# Minibinder substitutions against an iron-molybdenum cofactor biosynthesis protein

The target was the dinitrogenase iron-molybdenum cofactor biosynthesis protein from Flexistipes.

Target sequence: MRISIPLINNEVSDHFGGADSFFVADIADDGEIVREFTQTPPEHAPGVYPKWLKSENVDILLTKSIGGRAKVFLNDYGIKVITGINNDKPVKIVSEYLKGNVNSSNEFCAGSGNCSEH

Starting binder: SLGLERIREAAKTLEDKEAGRELVRLFEKAEREVKKVKREDMRELRRKIYREMYQIQEKYGLSPEAKVFDVFIRETERLFRERARELAQ

This is the structural model for those sequences.
């Protein structure tokens, strides 16, 4: 499983589309983080980041916020979008997500999240 | 095995051919060890395999974002998933 977090200046970005890099974590089936790195995306344009995240086999995006159109692209690619994450070290955000998401019904709801009746 | 062939193919992108050969050897060893691992030992064996993967990365100065690691982790998790299914039967 692969989880990604948009970054700006090596800190969690306020907005998905404002990112200059992405934190990536690979998760073993037992829930341990077995690899982490930062990757530079292609030059930003409409639809580029969602398509690139799909090509990088990202399963889950954790972000503070994301535009509705970008979220639709990600969902169409089968990428789960979790919004409303806090400022913290990216690896800690991933760890806390994994602890809170042991079973599928622990989905995070944010303004652009699916579990907010949208 | 099919996992081994996938790792060989991904390793072709590495400039250092010996690094690729060491990753292939590690996966061959992992295949043998995972095939016989007991449920209580699975976590320790998984940690050992990935520690050895990181030792190879460090030894050859490989980029942590190298695509060969994508394939290595995916195929290793496939081994453990198959073993877990066997042990559940």
């Amino acid at each position: 499983m692969r989880i990604s977090i948009p970054l700006i200046n090596n800190e969690v970005s306020d907005h998905f589309g404002g990112a200059d890099s992405f934190f990536v974590a690979d998760i073993a089936d037992d829930g341990e983080i077995v690899r982490e790195f930062t990757q530079t995306p292609p030059e930003h344009a409409p639809g580029v980041y969602p398509k690139w995240l799909k090509s990088e086999n990202v399963d889950i995006l954790l972000t503070k916020s994301i535009g509705g159109r970008a979220k639709v692209f990600l969902n169409d690619y089968g990428i789960k979008v979790i919004t409303g994450i806090n400022n913290d070290k990216p690896v800690k955000i991933v760890s806390e997500y994994l602890k809170g998401n042991v079973n599928s019904s622990n989905e995070f709801c944010a303004g652009s999240g699916n579990c907010s009746e949208h | 095995s099919l996992g081994l062939e996938r790792i060989r193919e991904a390793a072709k992108t590495l400039e250092d051919k010996e690094a690729g050969r060491e990753l292939v050897r590690l996966f061959e060893k992992a295949e043998r060890e995972v095939k016989k691992v007991k449920r209580e030992d699975m976590r320790e064996l998984r940690r050992k395999i990935y520690r050895e993967m990181y030792q190879i990365q460090e030894k050859y100065g490989l980029s942590p974002e190298a695509k060969v690691f994508d394939v290595f982790i995916r195929e290793t998790e496939r081994l453990f998933r198959e073993r877990a299914r066997e042990l559940a039967q």

All structures and binding effects here were computed, and none was measured in a laboratory.

## Helices 3 and 4

With Arg74→Tyr in the binder's helix 4, predicted binding was weaker than for the starting design, which remained the baseline. Arginine had only grazed target Asn57, and tyrosine found no lasting contact, so the contacts explained little.

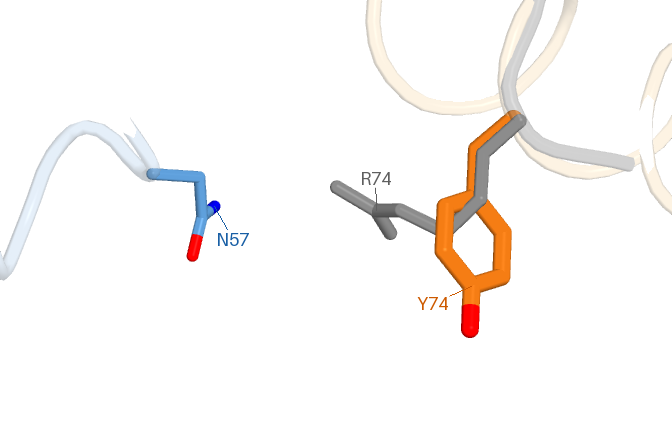
Arg74→Tyr near target Asn57, with the old side chain gray, the new one orange and target residues blue. These views use one predicted model apiece and draw its polar contacts as dashes; the discussion ignores those that don't recur across predictions.

Relative to the baseline, Arg46→His in helix 3 made a far poorer predicted binder. Arginine had packed against target Asp30 and formed a salt bridge with it, whereas the variant could not be placed reliably. Histidine, shorter and mostly neutral, probably could not maintain that pairing.

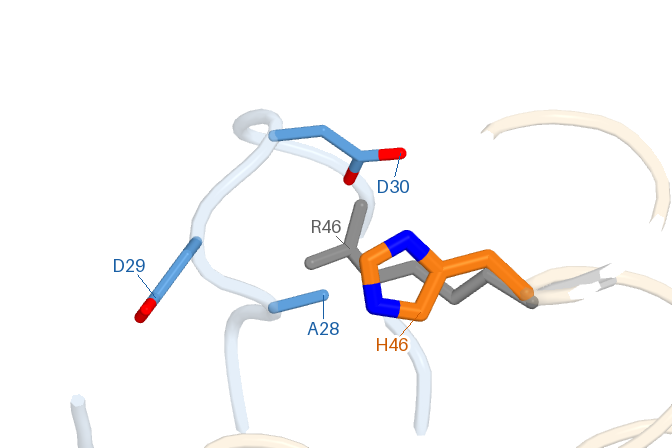
Arg46→His overlaid on the earlier pose, with target Ala28, Asp29 and Asp30.

Under Tyr50→Arg, also in helix 3, the modelled interface became far weaker. The ring had rested on target Val34, and without it the binding position was uncertain. A flexible, charged side chain was probably poor cover for valine.

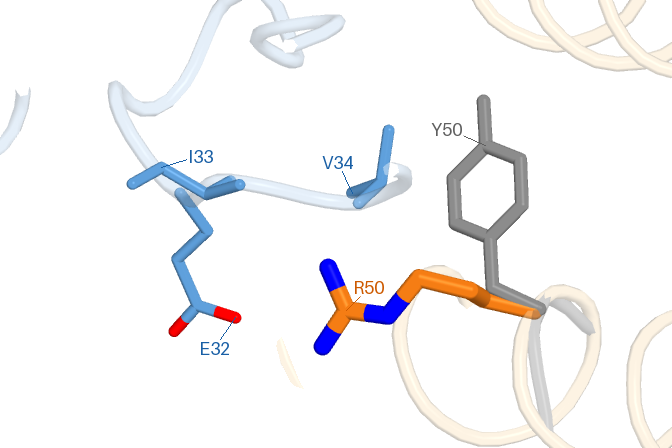
Tyr50→Arg overlaid on the earlier pose, with target Glu32, Ile33 and Val34.

When Ile73→Phe was introduced into helix 4, predicted binding improved, and this variant became the baseline. Isoleucine had packed on target Asp26, Val34 and Arg35. The ring traded Arg35 for Ile27, perhaps fitting across the target's strands more fully.

The surrounding contacts shifted too. Binder Arg46 reached target Ala28, and binder Met53 and Tyr54 settled against target Arg35, which lost its contacts with binder Ala66 and Phe69. Binder Glu65 left target Phe37.

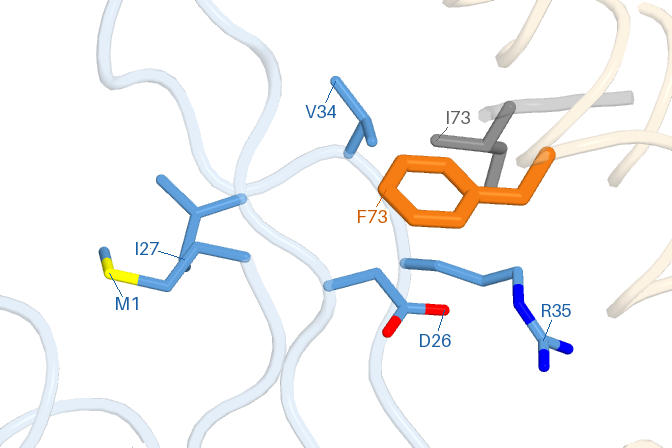
Ile73→Phe with target Met1, Asp26, Ile27, Val34 and Arg35.

Phe73→Leu was predicted to be unfavorable for binding. Leucine kept target Asp26 and Val34 but missed Ile27, as isoleucine had, suggesting that the site preferred a ring's reach. Binder Glu65 returned to target Phe37, but phenylalanine stayed in the baseline.

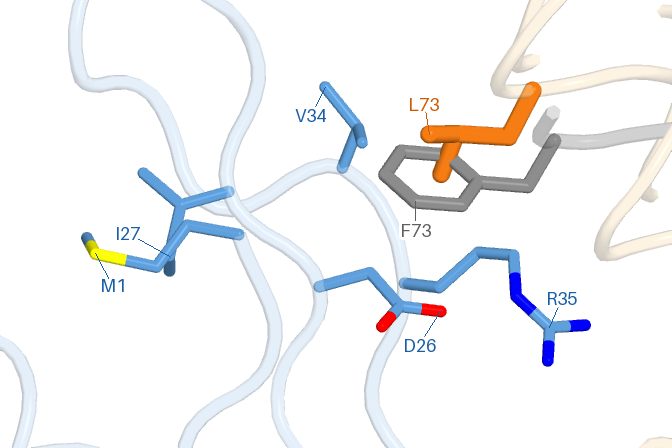
Phe73→Leu with target Met1, Asp26, Ile27, Val34 and Arg35.

## The loop and its flanking helices

With Glu65→Tyr in the loop between helices 3 and 4, computed binding was far weaker. Glutamate had packed on target Gln39 and hydrogen-bonded to the Thr40 backbone. Tyrosine packed along target Phe37, Thr38 and Gln39 and bonded to the backbone of the latter two, while binder Tyr54 gained a bond to the target's Val34 backbone. This broader contact apparently did not make up for losing the Thr40 bond.

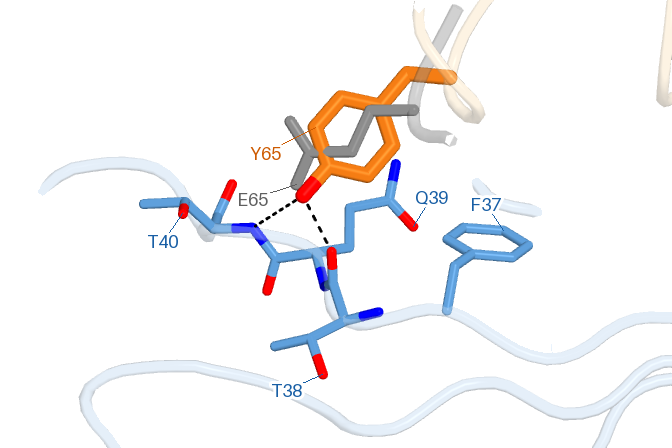
Glu65→Tyr with target Phe37, Thr38, Gln39 and Thr40.

Compared with the baseline, Arg43→Ser in helix 3 gave a roughly equivalent predicted binder and was not kept. The salt bridge to target Glu32 gave way to a glancing contact with Asp30. That bridge seemed dispensable, perhaps because binder Arg47 also paired with Glu32.

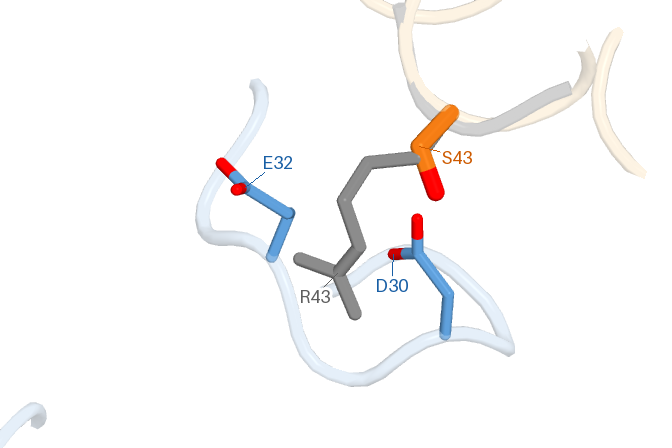
Arg43→Ser with target Asp30 and Glu32.

Under Pro64→Phe + Glu65→Ser, the predicted interface weakened greatly. Phenylalanine preserved proline's packing on target Phe37 and its backbone hydrogen bond to Arg35. Serine lay against target Phe37 and Gln39 but lacked the Thr40 bond. That loss, or a loop loosened by removing proline, could have been responsible.

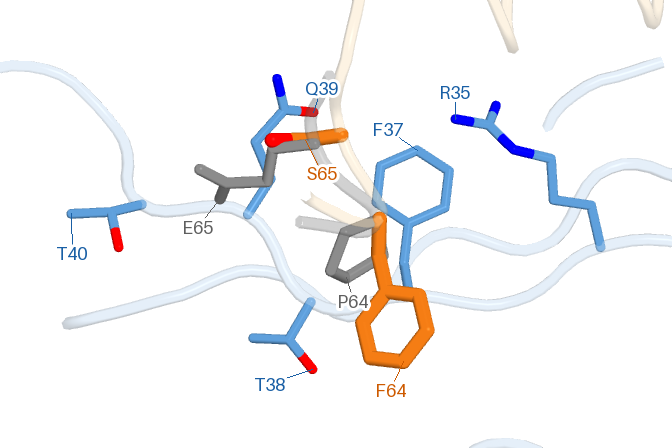
Pro64→Phe + Glu65→Ser with target Arg35 and Phe37 through Thr40.

When Pro64→Asp + Glu77→Tyr was introduced, predicted binding declined sharply, leaving no dependable pose. Aspartate put a charge where proline had met target Phe37. In helix 4, tyrosine replaced a glutamate that had packed on target Ala28 and hydrogen-bonded to the Asp29 backbone. The two effects could not be separated.

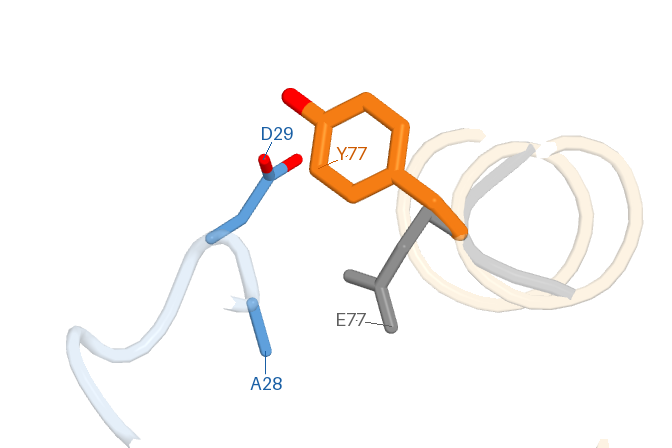
Glu77→Tyr from the paired substitution, overlaid on the earlier pose with target Ala28 and Asp29.

## Helix 2 and the target-facing positions

Glu28→Lys, in helix 2, was favorable in the prediction and was carried into the baseline. Neither side chain held a steady contact with the target. Binder Arg43 even lost its bridge to target Glu32, and binder Pro64 its backbone bond to target Arg35. The contacts did not explain the gain, though a more positive binder may have suited the acidic target surface.

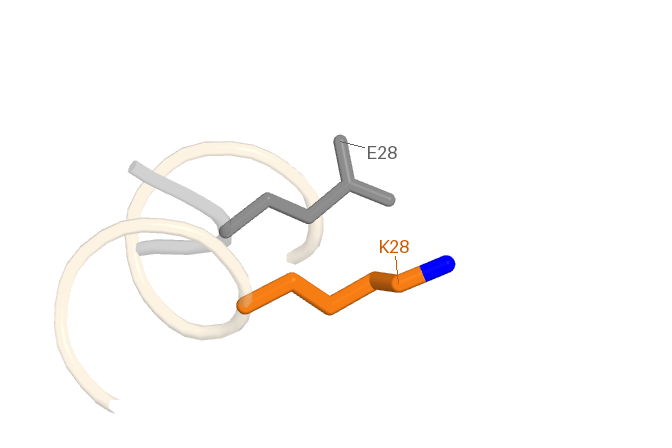
Glu28→Lys, with no target residue close enough to be drawn.

With Arg46→Leu + Gln57→Trp in helix 3, modelled binding was far weaker, and the complex was poorly defined. Leucine could not reproduce arginine's salt bridge to target Asp30, while tryptophan added bulk where glutamine had only brushed target Arg35. The earlier histidine variant suggested that losing Arg46 could have been enough.

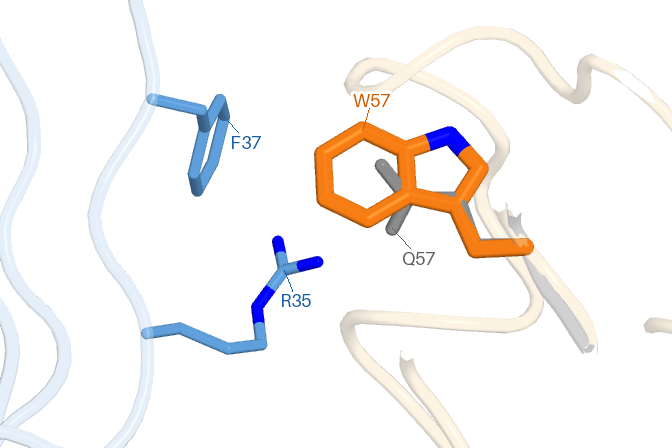
Gln57→Trp from the paired substitution, overlaid on the earlier pose with target Arg35 and Phe37.

Relative to the baseline, Glu77→Lys made a far poorer predicted binder with no trustworthy placement. Glutamate had sat near the like charge of target Asp29, so a reversal might have looked attractive. However, lysine cannot accept a hydrogen bond from that residue's backbone, and this bond probably mattered more than the repulsion.

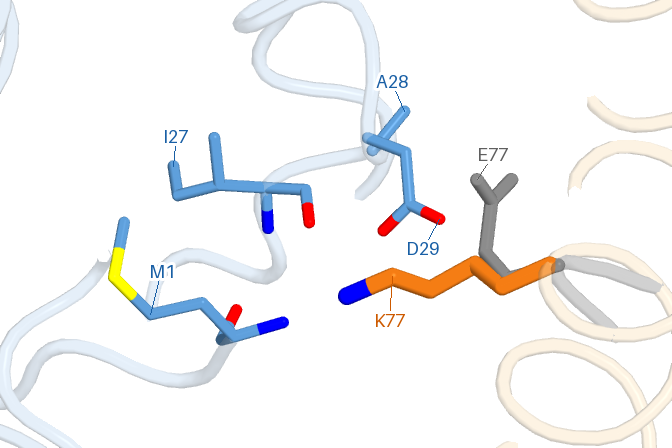
Glu77→Lys overlaid on the earlier pose, with target Met1, Ile27, Ala28 and Asp29.

Under Arg46→Tyr, the computed interface became far weaker and its geometry uncertain. A ring could in principle have replaced arginine's packing on target Ala28 and Asp30, but it offered no charge for the aspartate.

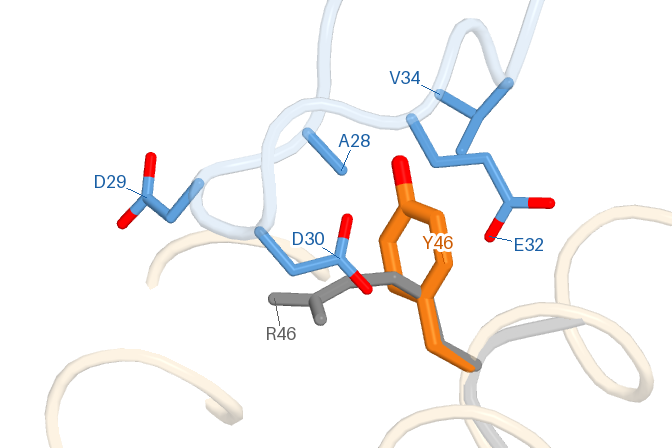
Arg46→Tyr overlaid on the earlier pose, with target Ala28, Asp29, Asp30, Glu32 and Val34.

When Arg46→Glu + Tyr50→Lys was introduced, predicted binding fell steeply, without a convincing pose. Glutamate brought a like charge to the position facing target Asp30, and lysine removed the aromatic cover from target Val34. Both positions had already been sensitive to single substitutions.

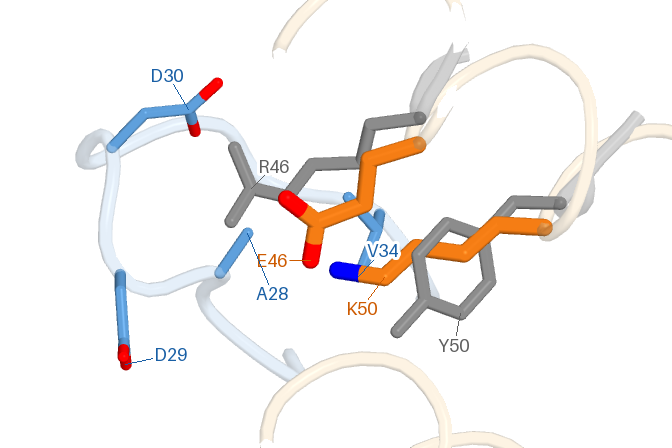
Arg46→Glu + Tyr50→Lys overlaid on the earlier pose, with target Ala28, Asp29, Asp30 and Val34.

Arg46→Asn was predicted to be strongly unfavorable, again leaving the binder's position unresolved. Asparagine can donate hydrogen bonds, but is short and neutral. Polarity alone therefore seemed insufficient opposite target Asp30.

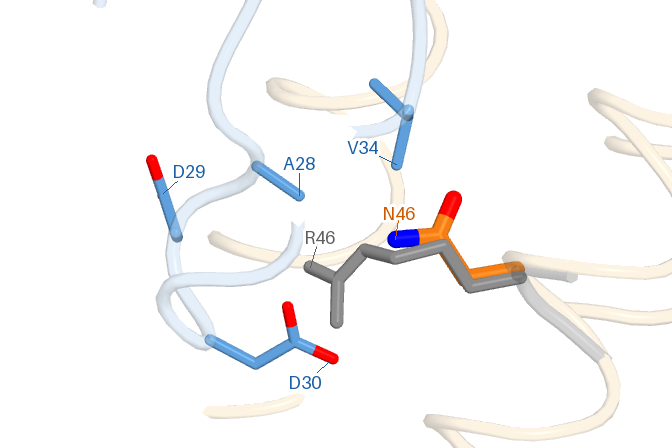
Arg46→Asn overlaid on the earlier pose, with target Ala28, Asp29, Asp30 and Val34.

## Contacts along the target's strands

With Met53→Asp in helix 3, predicted binding was about the same, and the baseline kept methionine. Methionine had packed on target Arg35, while aspartate only skimmed it despite their opposite charges.

Elsewhere, gains and losses may have cancelled. Binder Pro64, Glu65 and Asp70 picked up contacts with target Arg35, Phe37 and Asn57, respectively. Binder Tyr54 let go of target Arg35 and the Glu36 backbone, and binder Lys67 lost its bridge to target Glu56.

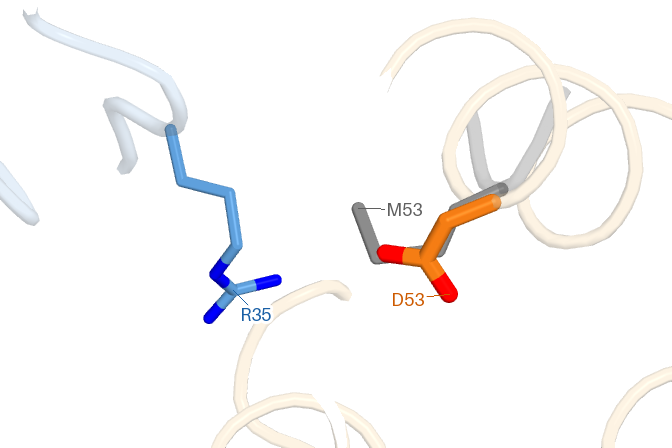
Met53→Asp with target Arg35.

Against the baseline, Arg46→Gly + Glu65→Met produced a far poorer predicted binder that could not be reliably positioned. Glycine removed the side chain paired with target Asp30 and may have destabilized helix 3. Methionine lacked the carboxylate suited to the target's Thr40 backbone. Either could have accounted for the decline.

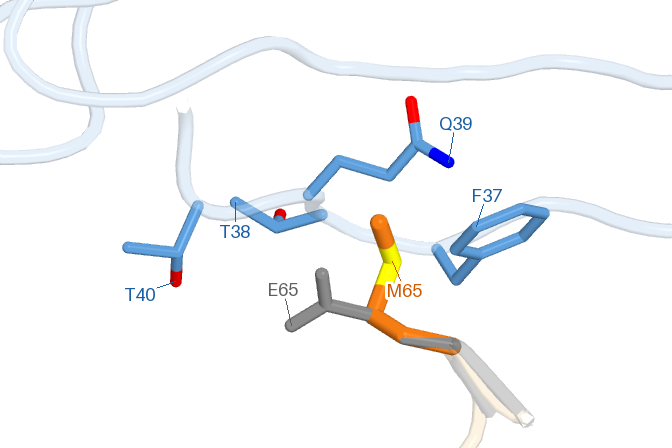
Glu65→Met from the paired substitution, overlaid on the earlier pose with target Phe37 through Thr40.

Under Tyr54→Lys + Phe73→Tyr, the predicted interface became stronger, and both substitutions entered the baseline. Lys54 made no persistent contact, giving up tyrosine's packing on target Arg35 and its bond to the Glu36 backbone. Tyr73 retained the ring's packing on target Asp26, Ile27 and Val34 and added hydrogen bonds to the backbone of Met1 and Ile27. The new hydroxyl offered a plausible explanation, but neither substitution was tested alone.

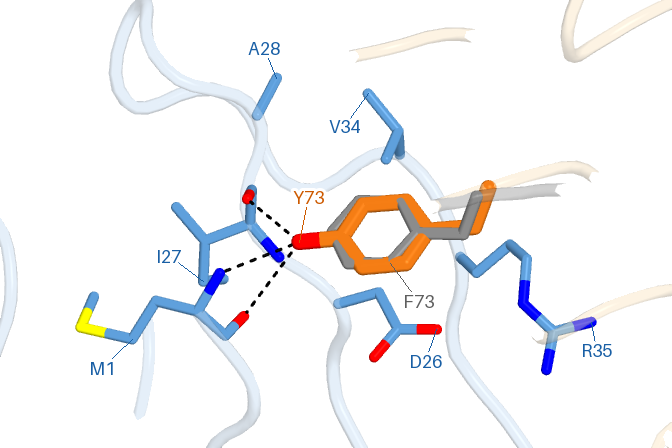
Phe73→Tyr from the paired substitution, with target Met1, Asp26, Ile27, Ala28, Val34 and Arg35.

When Glu65→His was introduced, computed binding declined, so glutamate was retained. Histidine packed on target Phe37 and Gln39, and binder Pro64 regained its backbone bond to target Arg35. As with tyrosine and serine, however, the Thr40 bond was missing, suggesting that glutamate's reach and hydrogen-bond acceptance mattered here.

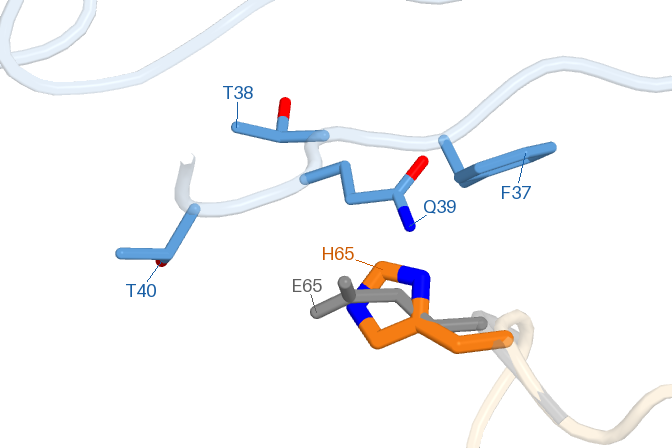
Glu65→His with target Phe37, Thr38, Gln39 and Thr40.

## The whole interface

The best design carried Glu28→Lys + Tyr54→Lys + Ile73→Tyr. It had a confidently modelled interface and was predicted to bind far better than the starting design.

Final binder: SLGLERIREAAKTLEDKEAGRELVRLFKKAEREVKKVKREDMRELRRKIYREMKQIQEKYGLSPEAKVFDVFYRETERLFRERARELAQ

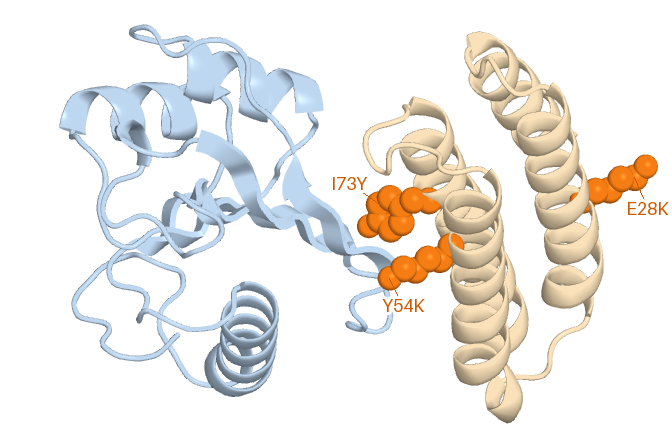
The final complex, with the target pale blue, the binder pale orange and side chains differing from the start as orange spheres.

The predictions favored a binder with a long, positive arginine at 46 against target Asp30 and an aromatic side chain at 50 over target Val34. At 73 they preferred a ring reaching target Ile27, with tyrosine's backbone bonds a possible further benefit. Glutamates at 65 and 77 appeared valuable as acceptors for the target backbone at Thr40 and Asp29. Lysine was preferred to glutamate at binder position 28 despite making no steady contact.

The final model also paired binder Arg47, Lys67 and Arg81 with target Glu32, Glu56 and Asp29, respectively, and binder Asp70 with target Arg2 and Arg35, although these binder positions were never varied. Binder positions 43 and 53 tolerated the substitutions tried.

The predictions argued against replacing Arg46, putting a positive charge at 50, returning to an aliphatic side chain at 73, or trading the backbone bonds of Glu65 and Glu77 for extra packing or apparent charge complementarity.